Client: The target is a bacterial CBS domain-containing protein: MTHELLSVEPTILVQDAVQLMDKHNIGALAILSPIQDLLGIFTERDLLRRVIAKKLDPAKTKIEQVMTPKVMVAQASDNAMDLVEVMFREKFRHLPVVDGRKIVGIISLKDFYKCLLQKQL

The starting nanobody, numbered sequentially, is: QVQLQESGGGLVQAGGSLRLSCTVSGRLFSSGVLGWFRQAAGKGREFVAAMVNYDGRTYHTDSVKGRFTISKDSAKNTMYLQMNSLKPEDTAVYYCAHGYQPTVDLEEEDFSNWGQGTQVTVSS

Backbone model:
Amino acid sequence: MTHELLSVEPTILVQDAVQLMDKHNIGALAILSPIQDLLGIFTERDLLRRVIAKKLDPAKTKIEQVMTPKVMVAQASDNAMDLVEVMFREKFRHLPVVDGRKIVGIISLKDFYKCLLQKQL
Amino acid sequence: QVQLQESGGGLVQAGGSLRLSCTVSGRLFSSGVLGWFRQAAGKGREFVAAMVNYDGRTYHTDSVKGRFTISKDSAKNTMYLQMNSLKPEDTAVYYCAHGYQPTVDLEEEDFSNWGQGTQVTVSS
């Protein structure tokens, strides 16, 4: 897990969320309630499939309307290779990471791949 | 590679109770969502109830709210469906299922691993 955790409230507009993702060069955001409960994630794939393909206006659409809710999470104790295998087989690219109930980051398949390549070098 | 096996089905009179069990195993089976679906004769498979493993949130279809309760015993790797106040329209084959990242609609396509099913028959 190498990404800075960025999170937003569910009422942020998609346009603002996309600008934040672009500024920080990240492919996913955590969506948190005011009390820091994980409500879901918003990914580049969500942008493509739920916003642009549906012809929704990013300047008028709240992220909670188009985010991926009810996500699987990784625990700090989970086996990394098991996680990679599941993410690859089930074709999802981003996985929130928690310590207990506190979200501590989002990892991507790219992050795992970079780690594997660095071990081989 | 999540494996699920149901048990506890059978014949019961209307108004009675029955508890279904689903033993779960495999990689990361304790992550994602566990659910129950049912299929009445000649009909499609429909959602009954689900539990999010991360925080224990539960969902039930409207026709079973207040009558059916989903729960789990993590020490036994077993999910339960407690069915109370059973009606003849609850007669179906019940399936347990597991999915890693289902949508808010909890459709059967979002669940990638399925049990074999157990018959529940409610007589009047």

Consultant: All structures and effects here are computed predictions, and real binding may differ.

Client: The first step puts glutamine in place of the binder's Tyr59, in CDR2, and tryptophan in place of Gln101, in CDR3. What happens?

Consultant: The calculation disfavors the pair. Neither the start nor this variant is placed reliably on the target, so contacts cannot explain why. The start remains the baseline.

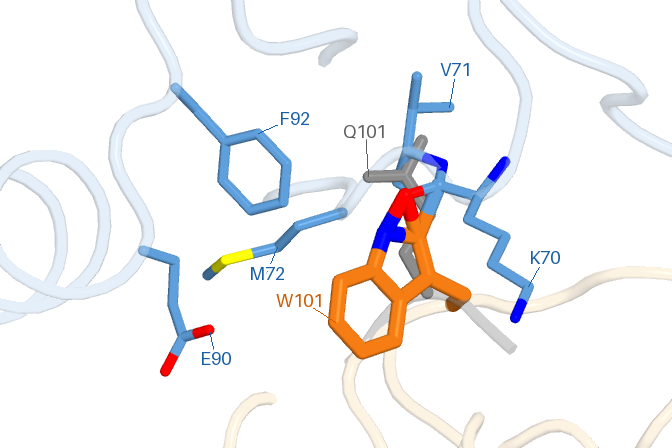
Tryptophan in place of Gln101 near target Lys70, Val71 and Phe92, with the old binder overlaid on the new pose (old side chain gray, new orange, target blue). Dashes in these pictures mark polar contacts in a single prediction; only those that persist from model to model count as bonds in the text.

Client: What about valine in place of Ser31, in CDR1, and serine in place of Tyr54, in CDR2?

Consultant: They are expected to reduce affinity. One loop gains a nonpolar branch and the other loses an aromatic ring, but with the binding position still uncertain, the cause is unclear. Neither stays.

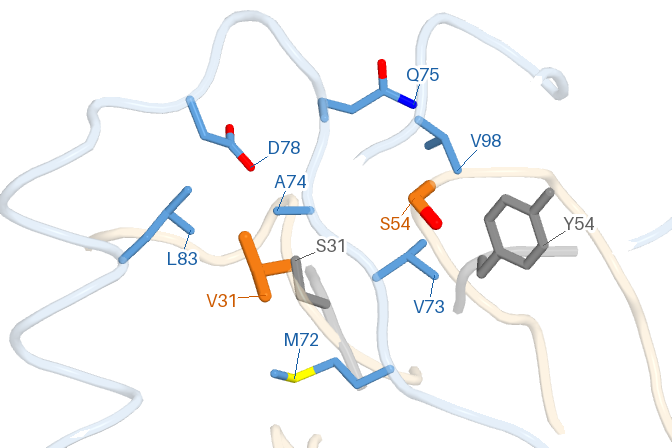
Valine in place of Ser31 and serine in place of Tyr54, beside target Val73, Asp78 and Val98.

Client: And asparagine in place of Asp55, in CDR2, with isoleucine in place of Pro102, in CDR3?

Consultant: This step is favored and becomes the baseline. A credible pose now emerges. Asn55 hydrogen-bonds to target Asp37, which an aspartate would probably repel, and makes a backbone hydrogen bond to target Arg101. Ile102 bonds backbone to backbone with target Val71, perhaps helped by having the amide hydrogen that proline lacks. Either mutation, or both, could be responsible.

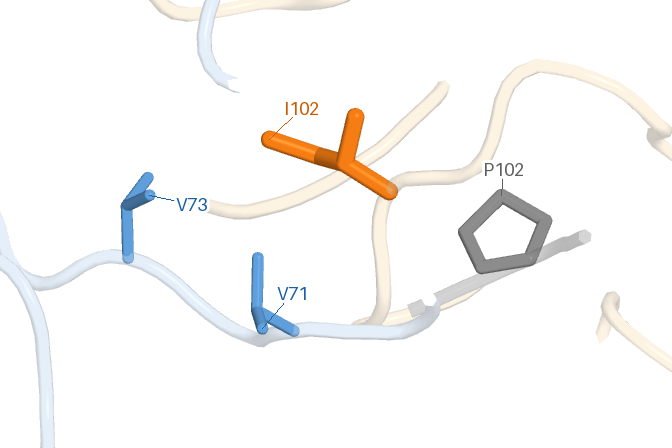
Isoleucine in place of Pro102 beside target Val71 and Val73, with the old binder overlaid on the new pose.

Client: How does the binder fare with isoleucine in place of Ser30, in CDR1, and tryptophan in place of Tyr100, in CDR3?

Consultant: Predicted affinity falls sharply. In the baseline, Ser30 only grazes target Gln75, while Tyr100 rests against target Met72. The variant has no dependable pose. The larger indole may not fit beside Met72, though the isoleucine could also be at fault. The baseline stands.

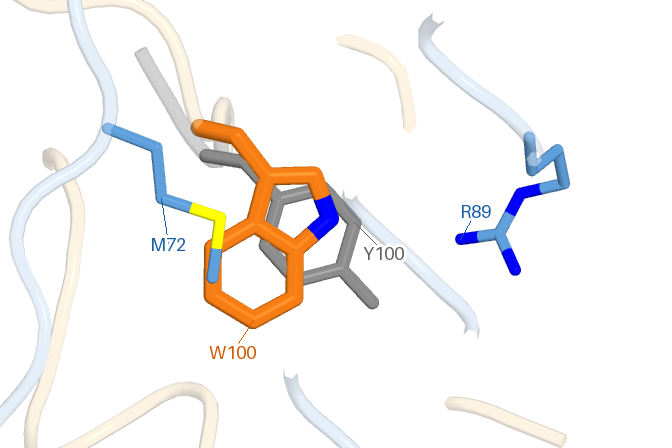
Tryptophan in place of Tyr100, overlaid on the earlier pose near target Met72 and Arg89.

Client: Suppose we put valine in place of Tyr54 and, in CDR3, proline in place of Thr103?

Consultant: The calculation strongly disfavors that, so both are dropped. Tyr54 hydrogen-bonds to the backbone of target Leu38 and lies against the target's Val73, Val98, Arg101 and Ile103. Binder Thr103 touches target Lys70. Valine has neither tyrosine's reach nor its hydroxyl, and proline restricts the loop; either might explain why the pose becomes uncertain.

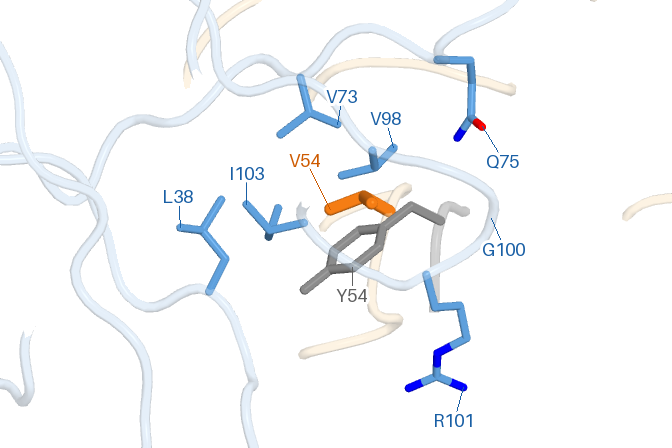
Valine in place of Tyr54, with target Leu38, Val73 and Val98.

Client: Within CDR1, what of asparagine in place of Arg27 and arginine in place of Ser31?

Consultant: A large loss of affinity is expected, and neither is kept. Arg27 forms a salt bridge with Asp82 on a target helix, which neutral asparagine cannot reproduce. Ser31 just brushes the target's Met72, Val73 and Asp78, where arginine may be too bulky. No clear pose survives.

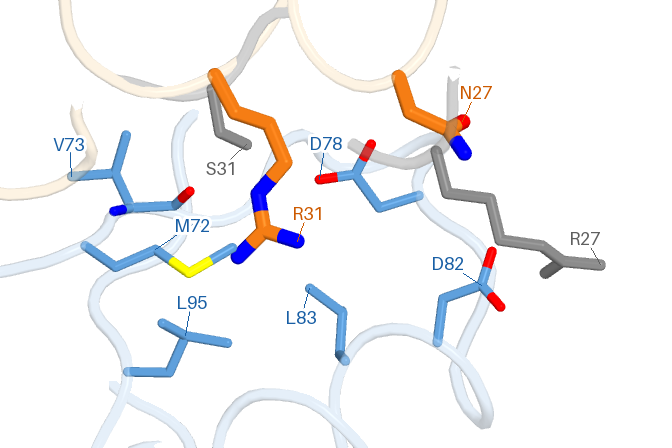
Asparagine in place of Arg27 and arginine in place of Ser31, overlaid on the earlier pose near target Val73, Asp78 and Asp82.

Client: How about valine in place of Leu28, in CDR1, and phenylalanine in place of Ile102?

Consultant: These are heavily disfavored, leaving the baseline unchanged and the variant without a trustworthy pose. Leu28 nestles against the target's Asp78, Asp82, Leu83 and Val86, and shorter valine may not reach that patch. Phenylalanine could in principle keep Ile102's backbone bond to target Val71, so any harm there may come from its shape.

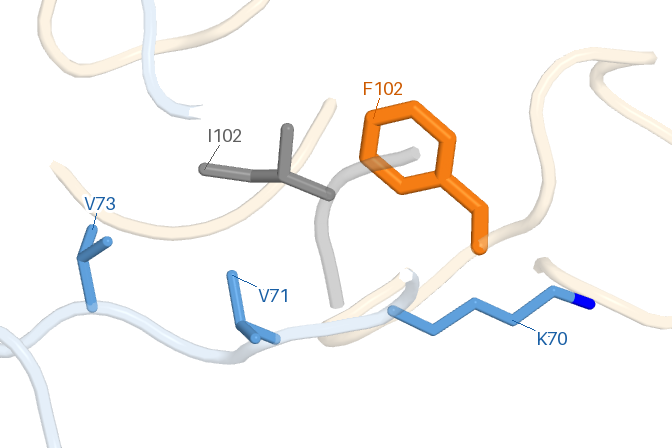
Phenylalanine in place of Ile102, overlaid on the earlier pose near target Lys70, Val71 and Val73.

Client: And phenylalanine in place of Leu28, with arginine in place of Tyr54?

Consultant: Modelled affinity drops, so we keep neither. The binder's placement is again doubtful. A rigid ring may fit poorly where leucine meets target Leu83 and Val86, while arginine brings positive charge to a partly hydrophobic site beside the target's own Arg101.

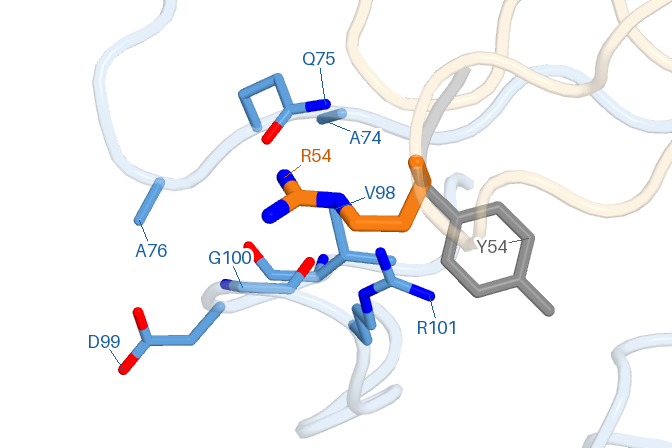
Arginine in place of Tyr54, overlaid on the earlier pose near target Gln75, Val98 and Arg101.

Client: What comes of tryptophan in place of Tyr54 and leucine in place of Ile102?

Consultant: The pair is strongly disfavored and is set aside. Both keep their chemical class, yet the pose is no longer reliable. Tryptophan lacks the hydroxyl that can reach target Leu38, and leucine branches farther from the backbone that pairs with target Val71. Exact shape may matter at one or both sites.

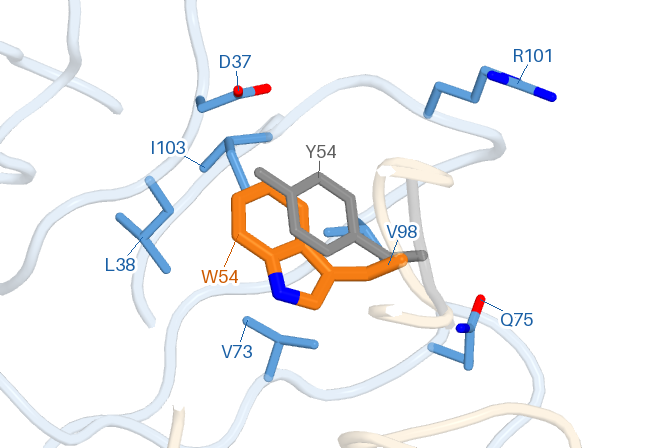
Tryptophan in place of Tyr54, overlaid on the earlier pose near target Leu38, Val73 and Val98.

Client: What does tyrosine in place of Arg27 do, alongside glutamine in place of Asn55?

Consultant: Affinity is expected to decline steeply, so neither goes forward. Tyrosine has no charge to offer target Asp82. Glutamine keeps asparagine's amide but extends it by one carbon, possibly misaligning the hydrogen bond to target Asp37. The variant finds no convincing position.

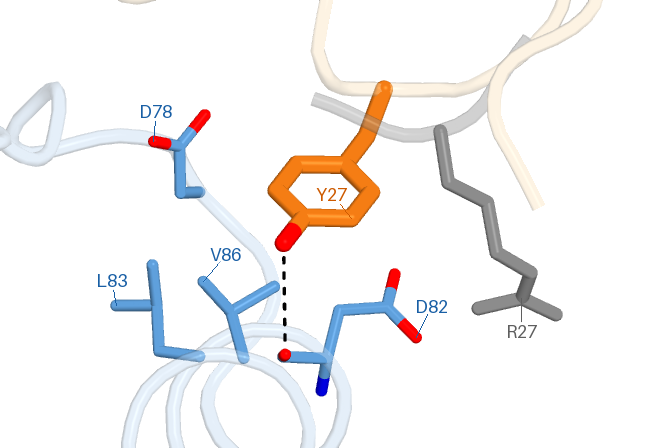
Tyrosine in place of Arg27, with target Asp78, Asp82 and Val86.

Client: And glycine in place of Arg27, combined with arginine in place of Tyr54?

Consultant: The calculation disfavors this by a wide margin, and the baseline holds. Glycine removes the side chain that bridges to target Asp82, and arginine replaces the ring lying on target Val73 and Val98. Disturbing contacts in two loops at once plausibly explains the unsettled pose.

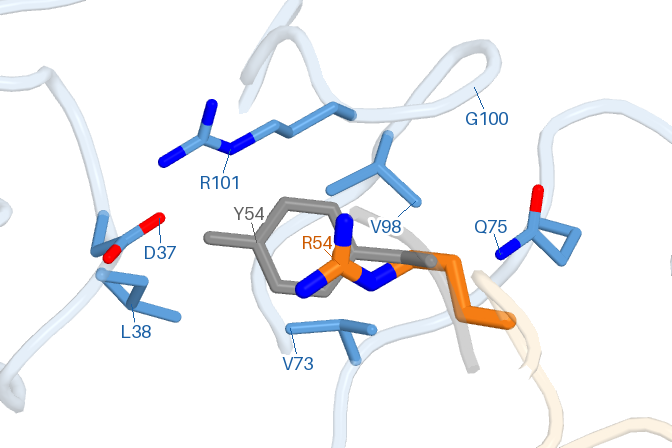
Arginine in place of Tyr54, with target Asp37, Val73 and Arg101.

Client: What about phenylalanine in place of Tyr54 and threonine in place of Ile102?

Consultant: They are expected to reduce affinity greatly, and both are discarded. Phenylalanine removes only the hydroxyl, the likely partner of target Leu38's backbone. Threonine keeps isoleucine's branching but is smaller and polar beside target Val71. With no firm pose and two mutations, the hydroxyl's importance remains an inference.

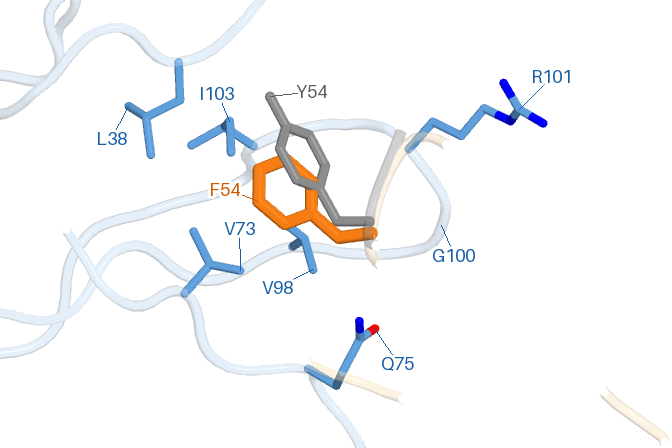
Phenylalanine in place of Tyr54, overlaid on the earlier pose near target Leu38, Val73 and Val98.

Client: In CDR3, how do isoleucine in place of Gln101 and proline in place of Ile102 fare?

Consultant: They are disfavored and not retained. Binder Gln101 lies along target Lys70 and Val71 and hydrogen-bonds to the Lys70 backbone. Isoleucine's side chain cannot make such a bond, and restoring proline removes the neighboring backbone donor. The pose becomes uncertain, perhaps because the loop loses its hold on this stretch.

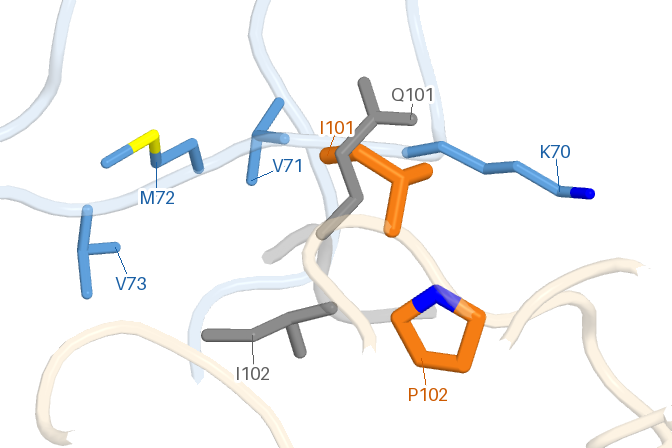
Isoleucine in place of Gln101 and proline in place of Ile102, overlaid on the earlier pose near target Lys70 and Val71.

Client: And asparagine in place of both Ser30 and Thr103?

Consultant: This is expected to enhance affinity greatly, and it becomes the baseline. Where Thr103 leaned on target Lys70, Asn103 sits against target Pro69 and hydrogen-bonds to the backbones of target Leu38, Leu39 and Pro69. Its amide can both donate and accept, which suits exposed backbone.

Nearby, binder Val104 and Asp105 now meet target Lys70, the latter through a salt bridge, and Tyr100 reaches target Phe92, although Tyr54 loses touch with target Ile103. Asn30 gives up serine's faint contact with target Gln75 and makes no consistent new one. That points toward Asn103, but neither mutation appears alone.

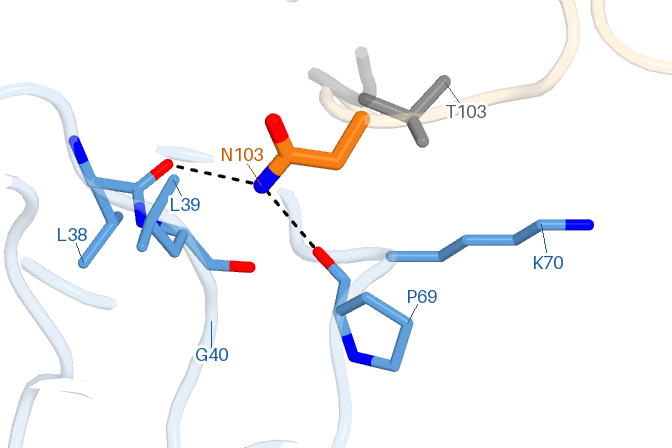
Asparagine in place of Thr103, with target Leu38, Leu39, Pro69 and Lys70.

Client: What happens with serine in place of Arg27 and lysine in place of Gln101?

Consultant: Predicted affinity is much lower, so the baseline stays. Ser27 still touches target Asp82, but arginine's salt bridges to target Asp82 and now Glu85 are gone. Lys101 keeps glutamine's contacts with target Lys70, Val71 and Phe92, minus the hydrogen bond to the Lys70 backbone. The binder's Tyr100, Ile102 and Val104 also lose contact with target Phe92, Val73 and Lys70, respectively. Touching the surface seems a poor substitute for specific polar bonds.

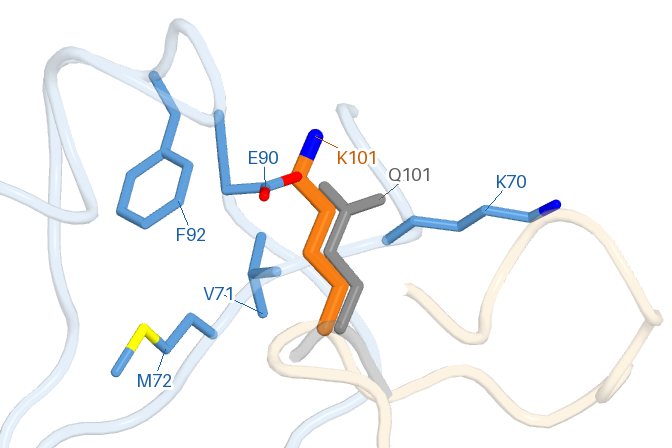
Lysine in place of Gln101, with target Lys70, Val71 and Phe92.

Client: And phenylalanine in place of Tyr100, with proline in place of Asn103?

Consultant: The calculation strongly disfavors them, and neither is adopted. Tyr100 lies among the target's Met72, Val86, Glu90 and Phe92 and hydrogen-bonds to target Arg89. Phenylalanine lacks the hydroxyl, and proline removes the amide facing the target's backbone. Either loss could explain why no reliable pose remains.

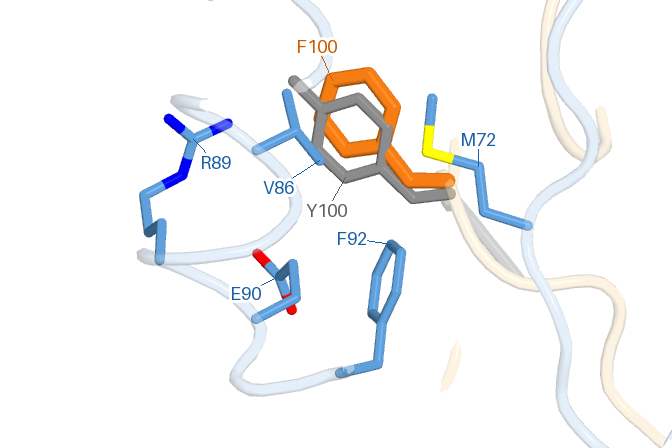
Phenylalanine in place of Tyr100, with target Met72, Arg89 and Phe92.

Client: Which design is best overall?

Consultant: The one carrying Asn30, Asn55, Ile102 and Asn103. It is strongly favored over the start, with moderate confidence in its predicted interface: QVQLQESGGGLVQAGGSLRLSCTVSGRLFNSGVLGWFRQAAGKGREFVAAMVNYNGRTYHTDSVKGRFTISKDSAKNTMYLQMNSLKPEDTAVYYCAHGYQINVDLEEEDFSNWGQGTQVTVSS

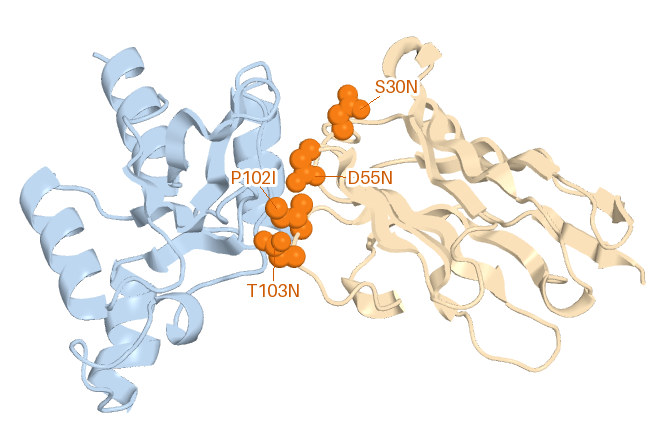
The final complex, with the target pale blue, the binder pale orange and side chains that differ from the start as orange spheres.

Client: So what does this target want from a binder?

Consultant: The predictions favor a CDR3 that bonds to the target's backbone: glutamine at 101 for Lys70, isoleucine at 102 pairing with Val71 and touching Val73, and asparagine at 103 for Leu38, Leu39 and Pro69. Around these, tyrosine at 100 meets target Met72, Arg89 and Phe92, while valine at 104 and aspartate at 105 engage target Lys70.

In CDR1, they favor arginine at 27 for target Asp82 and Glu85, leucine at 28 for target Leu83 and Val86, and a small serine at 31 bonding to target Val73's backbone. In CDR2, tyrosine at 54 combines hydrophobic contact with a bond to target Leu38, while asparagine at 55 and arginine at 57 complement target Asp37.

They argue against losing the charge at binder position 27, putting proline at 102 or 103, or replacing either interface tyrosine, even with another aromatic. Because the mutations all come in pairs, each single-position preference remains an inference.